The target is a rhodanese domain-containing protein from Roseibacillus.

Target sequence: MISSLPDPDRSMKELLREFPSARRALFADFHIGGCQSCAFSEEDTLAEVCRQHELAVTAVQETILRSHEQEQALLVPPLSLKEEMRKENPPLLVDVRTREEHEAVALPGSQLLTESTLGALTASDPTARIILYDHTGKTVLDQVSWFRGHGLKETFALAGGIDAYAREADPSLPRYRLELD

Starting minibinder: GDDEDEDEQTRRIRRIGEAIARRLLRERLEELGEELESLDVHVYVENDDDGNPYIVIRPTATIRPSKAARRRQ

Structure prediction before any mutation:
């Protein structure tokens, strides 16, 4: 946490761009914000926000870095997921790829994310354990952030996507990639 | 190799690679007033840096103007 502290004199706009997880973390730990447009101006510096909430800058910096590391660690390893899926109450496994990809190869027991399945998830138990997956794990964290921001706070992502799962946990799943130019 | 010996999942990936490519291209092409004339999907196997195989899907598409776009010219 020491090598790259968030700069307290940078704007919240710049800070949230570098540390996207900070918006959620500031609300969760310090009740700063509560929605994307409330509690502070994007042009406020981190130092100014800390002053407004009577918080030590160092404590907030530590939380921002920790949340960034925790976001990086929201990835569930393939072998861990395989073990979880064998239990009596497995996580909800949700595919955020296209319908065509899902129909071609999908993790057993997974459901495709559609408007209908999203509606069911958001109307259900907010403590449900949800694991999202895409093809390679590179873009799925955006969807994790969206789910958590809408109240589904036990949402995680499969590390390396279905590709890593096929390689490491279930070799009967074919691995593929779409090569564009 | 004999097509009968091809892995069923590999064959599914080949067919679905075409479907994915057609859908993505068709949506984009409708915005541009163009139609997909033909799609050829090449499927082959490569190995990653650790020697593990994966199926590569390479679409090649031929495009033409749509009937609606031709009439507006």

Every structure and binding effect here comes from a computer prediction, not a measurement.

The first candidate, the D48E variant of the binder, is predicted to keep its affinity. Asp48, on the binder's first strand, forms a salt bridge with the target's Arg175. Glutamate has the same charge and a longer reach, yet finds no lasting partner, and the binder's Arg12 loses its hydrogen bond to the backbone of the target's Glu103. Neither link seems essential here. The starting sequence remains the working design.

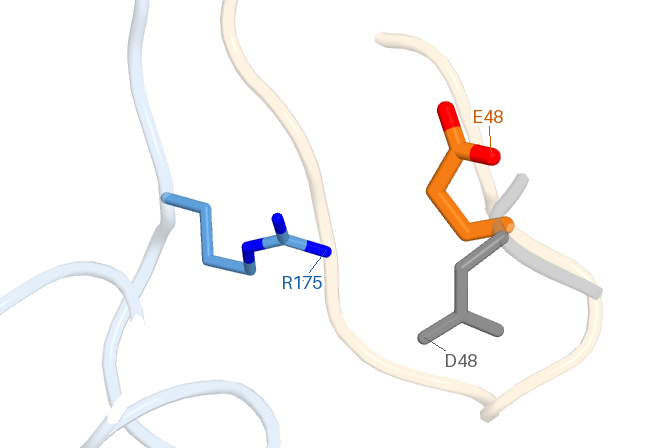
D48E near the target's Arg175, with the old side chain in gray, the new one in orange and target residues in blue. Throughout, dashed lines are the polar contacts of just the one model drawn; the text follows the consensus of the predictions, so the two can differ.

Next comes R23I together with D48E, a pair that neither helps nor hurts predicted binding. On the binder's first helix, Arg23 gives up a salt bridge with the target's Glu100, and the isoleucine rests against Thr98 instead. This time Glu48 pairs with the target's Arg177, while the binder's Tyr54 shifts its hydrogen bond from Arg177 to Arg175. The polar contacts reshuffle for no net gain, and neither swap is kept.

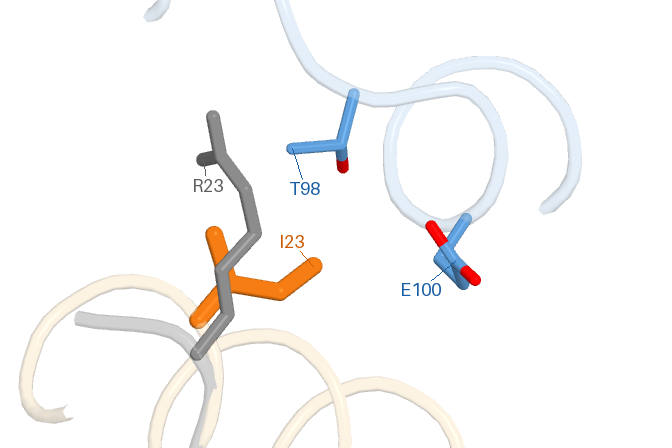
R23I beside the target's Thr98 and Glu100.

For R23Q with I55W, the computed verdict is steady binding. Gln23 still touches the target's Glu100, without the charge for a salt bridge. On the binder's second strand, Trp55 does what isoleucine did, lying against the target's Tyr176 and making backbone hydrogen bonds with Arg175 and Arg177. The binder's Ile16 and Ile20 pick up contacts with the target's Val105 and Tyr176, respectively, and Arg12 loses its hydrogen bond. The larger side chain fits, but the pair is left behind.

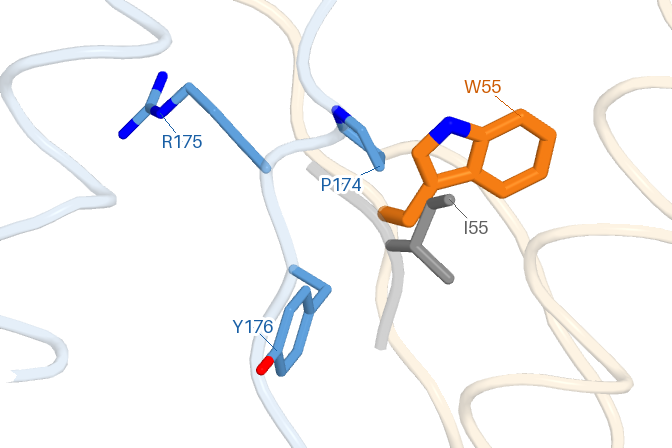
I55W with the target's Pro174, Arg175 and Tyr176.

The bottom line on Q9M is that predicted binding is unaffected. Gln9, early in the binder's first helix, leans on the target's Pro174, and methionine does the same. Arg12's hydrogen bond drops out again. A greasier side chain appears to add little here, so glutamine stays.

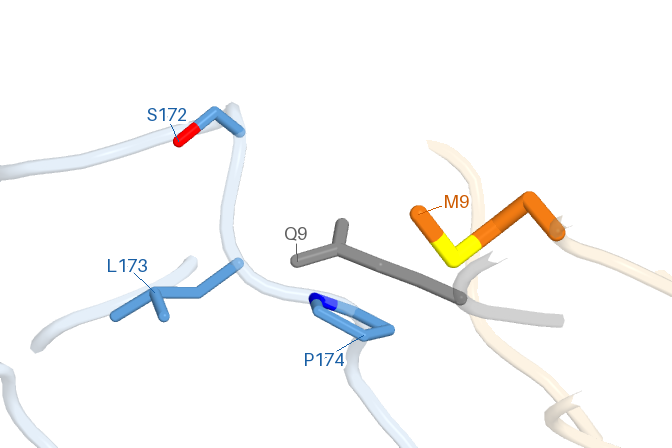
Q9M next to the target's Ser172, Leu173 and Pro174.

Now take I16V with N52Q, which is predicted to enhance binding. In the binder's helix, Ile16 sits against the target's Glu100 and Ala104, whereas the smaller valine meets Glu100 and Glu101. Position 52, on the second strand, only grazes the target's Arg167 and Arg175 with either side chain. Elsewhere, the binder's Arg58 gains a salt bridge with the target's Asp181, and Ile13 leaves Pro174. The helix may be settling differently, but neither swap is tried alone, so they share the credit. Both enter the working design.

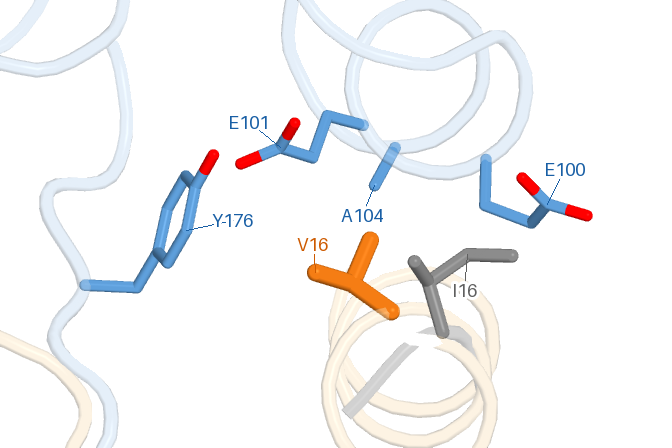
I16V among the target's Glu100, Glu101, Ala104 and Tyr176.

The Q9R variant is expected to hold its affinity. In the updated working design, Gln9 both touches the target's Pro174 and hydrogen-bonds to the backbone of Ala104. Arginine retains only the proline contact and is not adopted. Glutamine, methionine and arginine all have long, flexible stems, which may be all this spot needs.

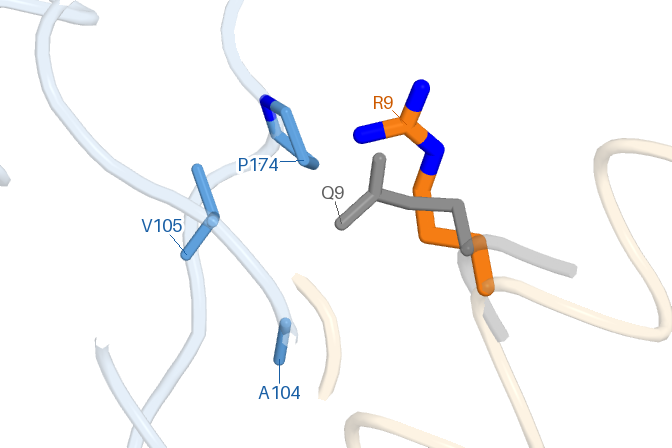
Q9R near the target's Ala104, Val105 and Pro174.

V56M neither strengthens nor weakens modelled binding. Val56, on the binder's second strand, lies against the target's Glu179, and methionine stretches to Arg177 as well. The binder's Asp48 and Asp50 gain salt bridges with the target's Arg167, and Glu46 is no longer close to the like-charged Glu179. On the other hand, the binder's Arg58 loses Asp181 and its Ala19 loses Glu100. These changes may cancel out, and valine stays.

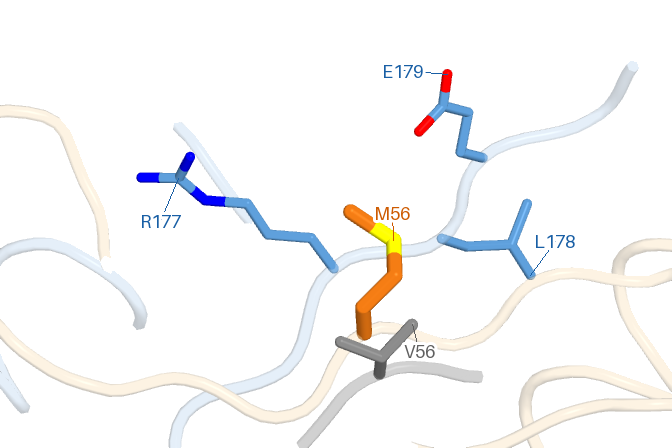
V56M alongside the target's Arg177, Leu178 and Glu179.

The predicted verdict on L24P is worsened binding. The binder's Leu24 only brushes the target's Leu178 and Leu180, yet with proline there, the binder cannot be placed on the target with confidence. Proline lacks the backbone hydrogen that a helix relies on, so the likely cause is damage to the first helix. The swap is dropped.

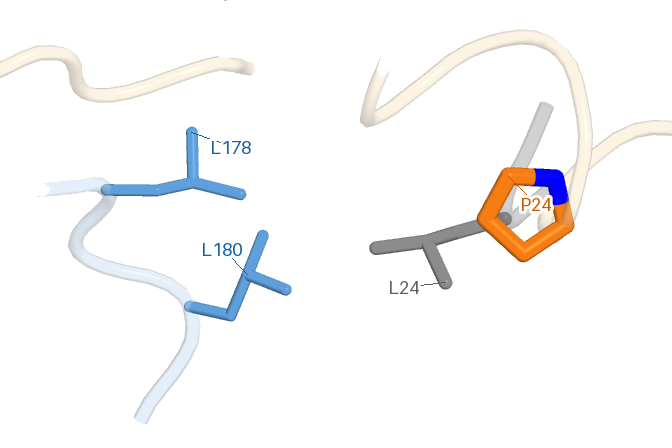
L24P with the target's Leu178 and Leu180.

With E46W, the bottom line is no real change in predicted binding. Glu46, on the binder's first strand, has a mixed setting: a salt bridge with the target's Arg177, and an unfavorable negative neighbor in Glu179. Tryptophan removes both and hardly reaches Arg177. Losing an attraction and a repulsion together could explain the tie, and the working design is unchanged.

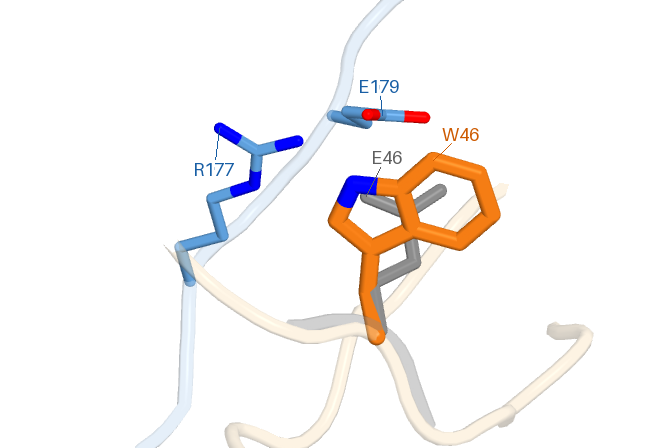
E46W near the target's Arg177 and Glu179.

Pair R12E with I57F, and the predicted call is reduced binding. The binder's Arg12 had been touching the target's Ala104 and hydrogen-bonding to the backbone of Glu103. Its Ile57 had nestled against the target's Tyr176 and Leu178, with backbone bonds to Arg177 and Glu179. The candidate yields no trustworthy bound arrangement. Glutamate might be repelled by the target's acidic helix, or phenylalanine might crowd the strand, but the effects cannot be separated. Both are discarded.

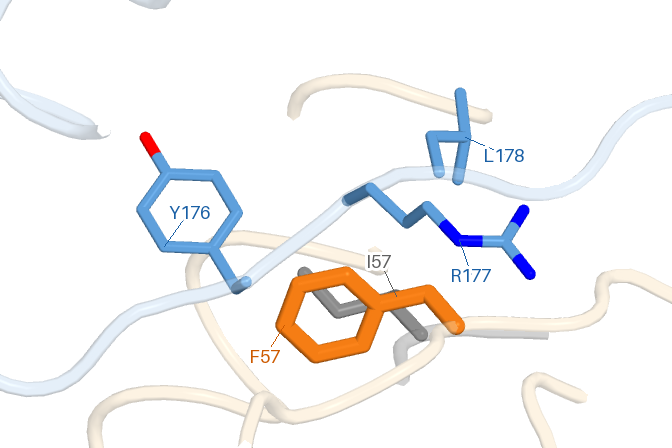
I57F with the target's Tyr176, Arg177 and Leu178.

The Y54V variant gains predicted affinity. Tyr54, on the binder's second strand, lies across the target's Arg175 and Arg177 and hydrogen-bonds to the latter. Valine gives up that bond but touches both arginines and Tyr176 too, while the binder's Val56 now reaches Arg177. Valine branches close to the backbone and suits strands, so it plausibly lets the two paired strands sit more snugly. It joins the working design.

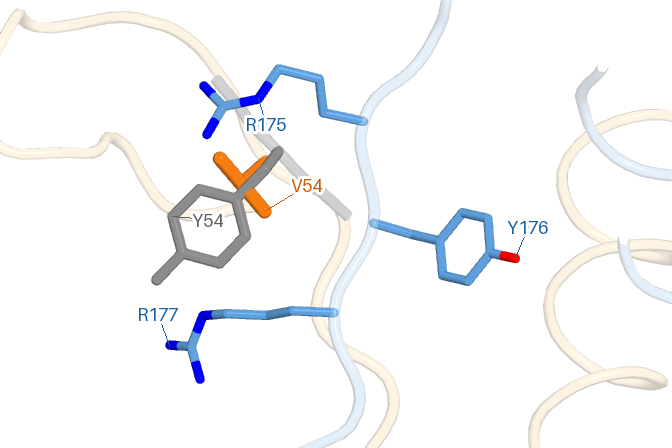
Y54V against the target's Arg175, Tyr176 and Arg177.

Q52R turns out to leave computed binding about where it was. The binder's Gln52 just skims the target's Arg167 and Arg175, while arginine reaches far enough to hydrogen-bond to the backbone of Arg167. Bringing a positive charge near those arginines may offset the new bond. Glutamine is retained.

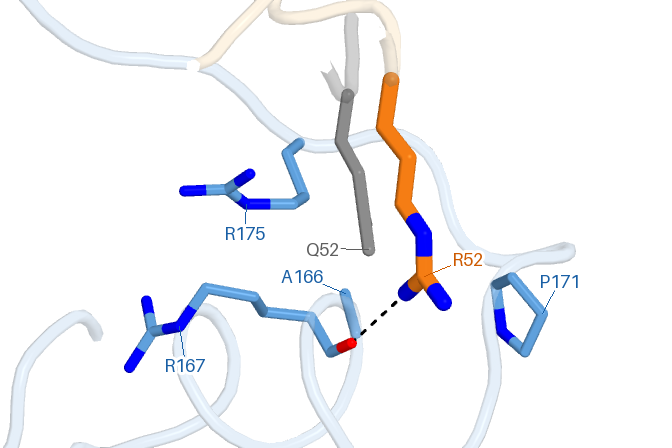
Q52R near the target's Ala166, Arg167, Pro171 and Arg175.

For G17P, the verdict is far worse predicted binding. Gly17, in the middle of the binder's first helix, has only a faint contact with the target's Leu178. Proline makes no consistent contact, and the binder's Gln9 comes away from the target's Pro174. As at position 24, there is little direct contact to lose, which points to a distorted helix. Glycine stays.

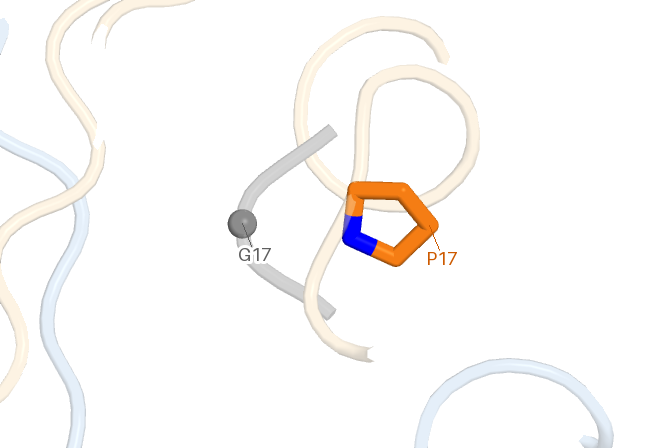
G17P, with no target residue close enough to be drawn.

The bottom line on D48N is poorer predicted binding. Asparagine is about the size of aspartate but neutral, so the salt bridge with the target's Arg175 fades to a glancing touch. A new hydrogen bond from the binder's Gln52 to the backbone of the target's Ala166 does not make up for it. Glutamate was tolerated in the starting design even without a steady bridge, so negative charge near this arginine-rich patch may matter more than any one pairing. Asp48 is kept.

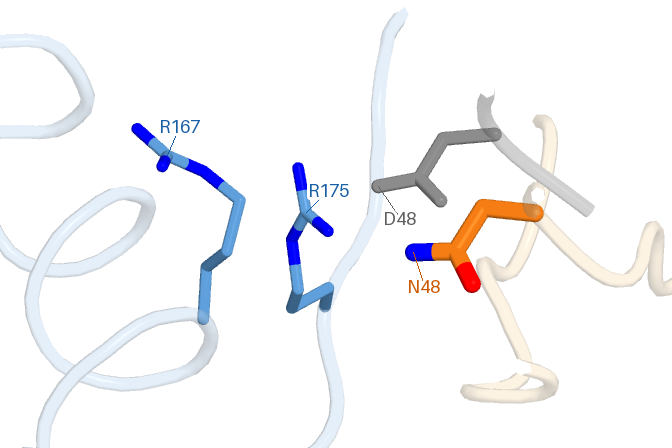
D48N beside the target's Arg167 and Arg175.

Then there is P59W, which is predicted to reduce binding sharply. Pro59, on the binder's second strand, tucks against the target's Leu178 and Leu180. Tryptophan keeps Leu180 and makes backbone hydrogen bonds with Glu179 and Asp181, and the binder's Arg58 presses closer to Asp181. However, the Leu178 contact goes, and farther back the binder's Val54 loses Arg177 and its Ile57 loses Tyr176. The bulky ring seems to extend the strand pairing at the cost of close fit along it. Proline remains.

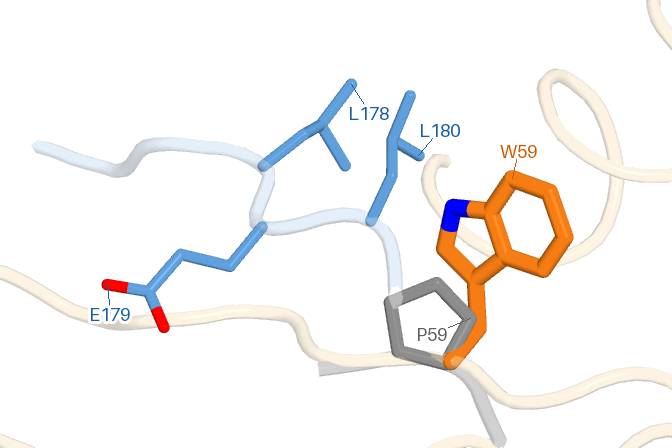
P59W with the target's Leu178, Glu179 and Leu180.

The I13F variant makes a large gain in predicted affinity. Ile13, on the binder's first helix, touches only the target's Tyr176 in the working design. Phenylalanine spans Ala104, Val105, Pro174 and Tyr176, a largely nonpolar patch where the target's helix and strand come together. The broad ring probably fills space that isoleucine left open, outweighing the loss of the hydrogen bond from the binder's Gln9 to Ala104. The swap is carried forward.

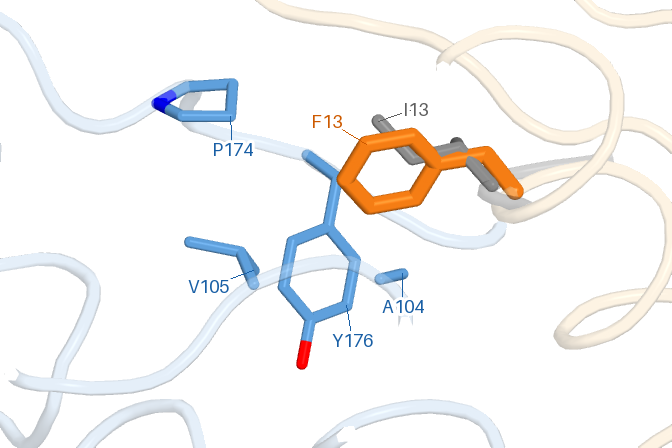
I13F among the target's Ala104, Val105, Pro174 and Tyr176.

I57N hurts predicted binding. The binder's Asn57 preserves the backbone hydrogen bonds with the target's Arg177 and Glu179 and still touches Leu178, but it loses isoleucine's contact with Tyr176. A small polar amide is probably a poor partner for these nonpolar surfaces, even with the strand pairing intact. Isoleucine stays.

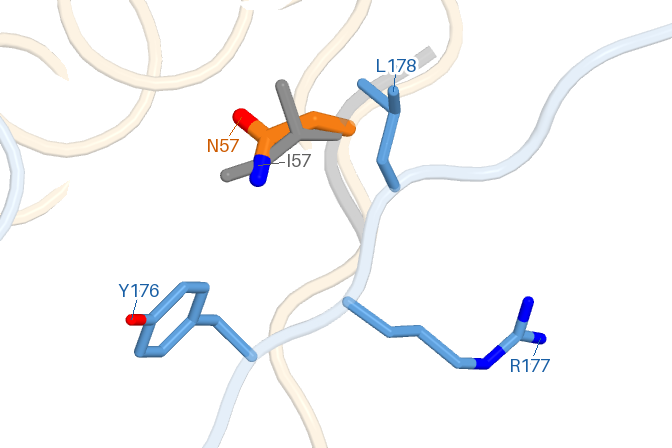
I57N next to the target's Tyr176, Arg177 and Leu178.

The best design overall is the I13F candidate, which also carries I16V, N52Q and Y54V. It is predicted to bind far better than the starting design, with a confidently modelled interface.

Final sequence: GDDEDEDEQTRRFRRVGEAIARRLLRERLEELGEELESLDVHVYVENDDDGQPVIVIRPTATIRPSKAARRRQ

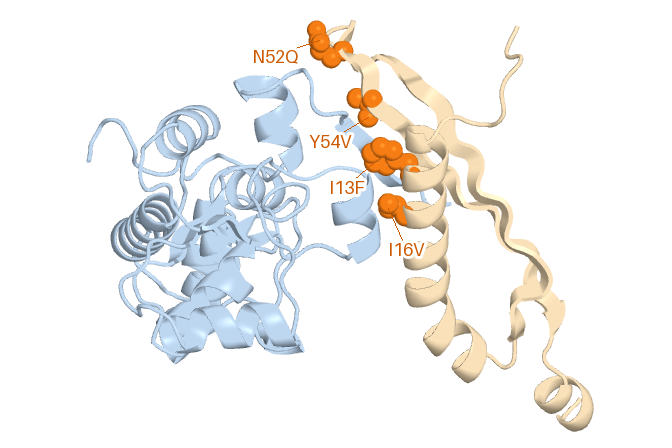
The final complex, with the target in pale blue, the binder in pale orange and the side chains that differ from the start as orange spheres.

For this target, the predictions favor a binder strand paired with the stretch from Arg175 to Glu179, held by backbone hydrogen bonds from binder positions 55 and 57. That strand does best with compact nonpolar side chains: valine at 54, isoleucine at 57 against the target's Tyr176 and Leu178, and proline at 59 against Leu178 and Leu180. On the binder's helix, they favor an aromatic ring at 13 to cover the target's patch of Ala104, Val105, Pro174 and Tyr176. Valine at 16, facing the target's Glu100 and Glu101, also belongs to the best design, though its benefit is seen only together with Gln52.

Around the edges, the predictions favor a negative charge at binder position 48, near the target's Arg175, while the binder's Arg58 pairs with Glu179 and Asp181. Binder positions 9, 23, 46, 52, 55 and 56 tolerate the alternatives tried. The changes to avoid are proline within the first helix, a neutral amide at 48 or 57, tryptophan at 59, and the combination of Glu12 with Phe57.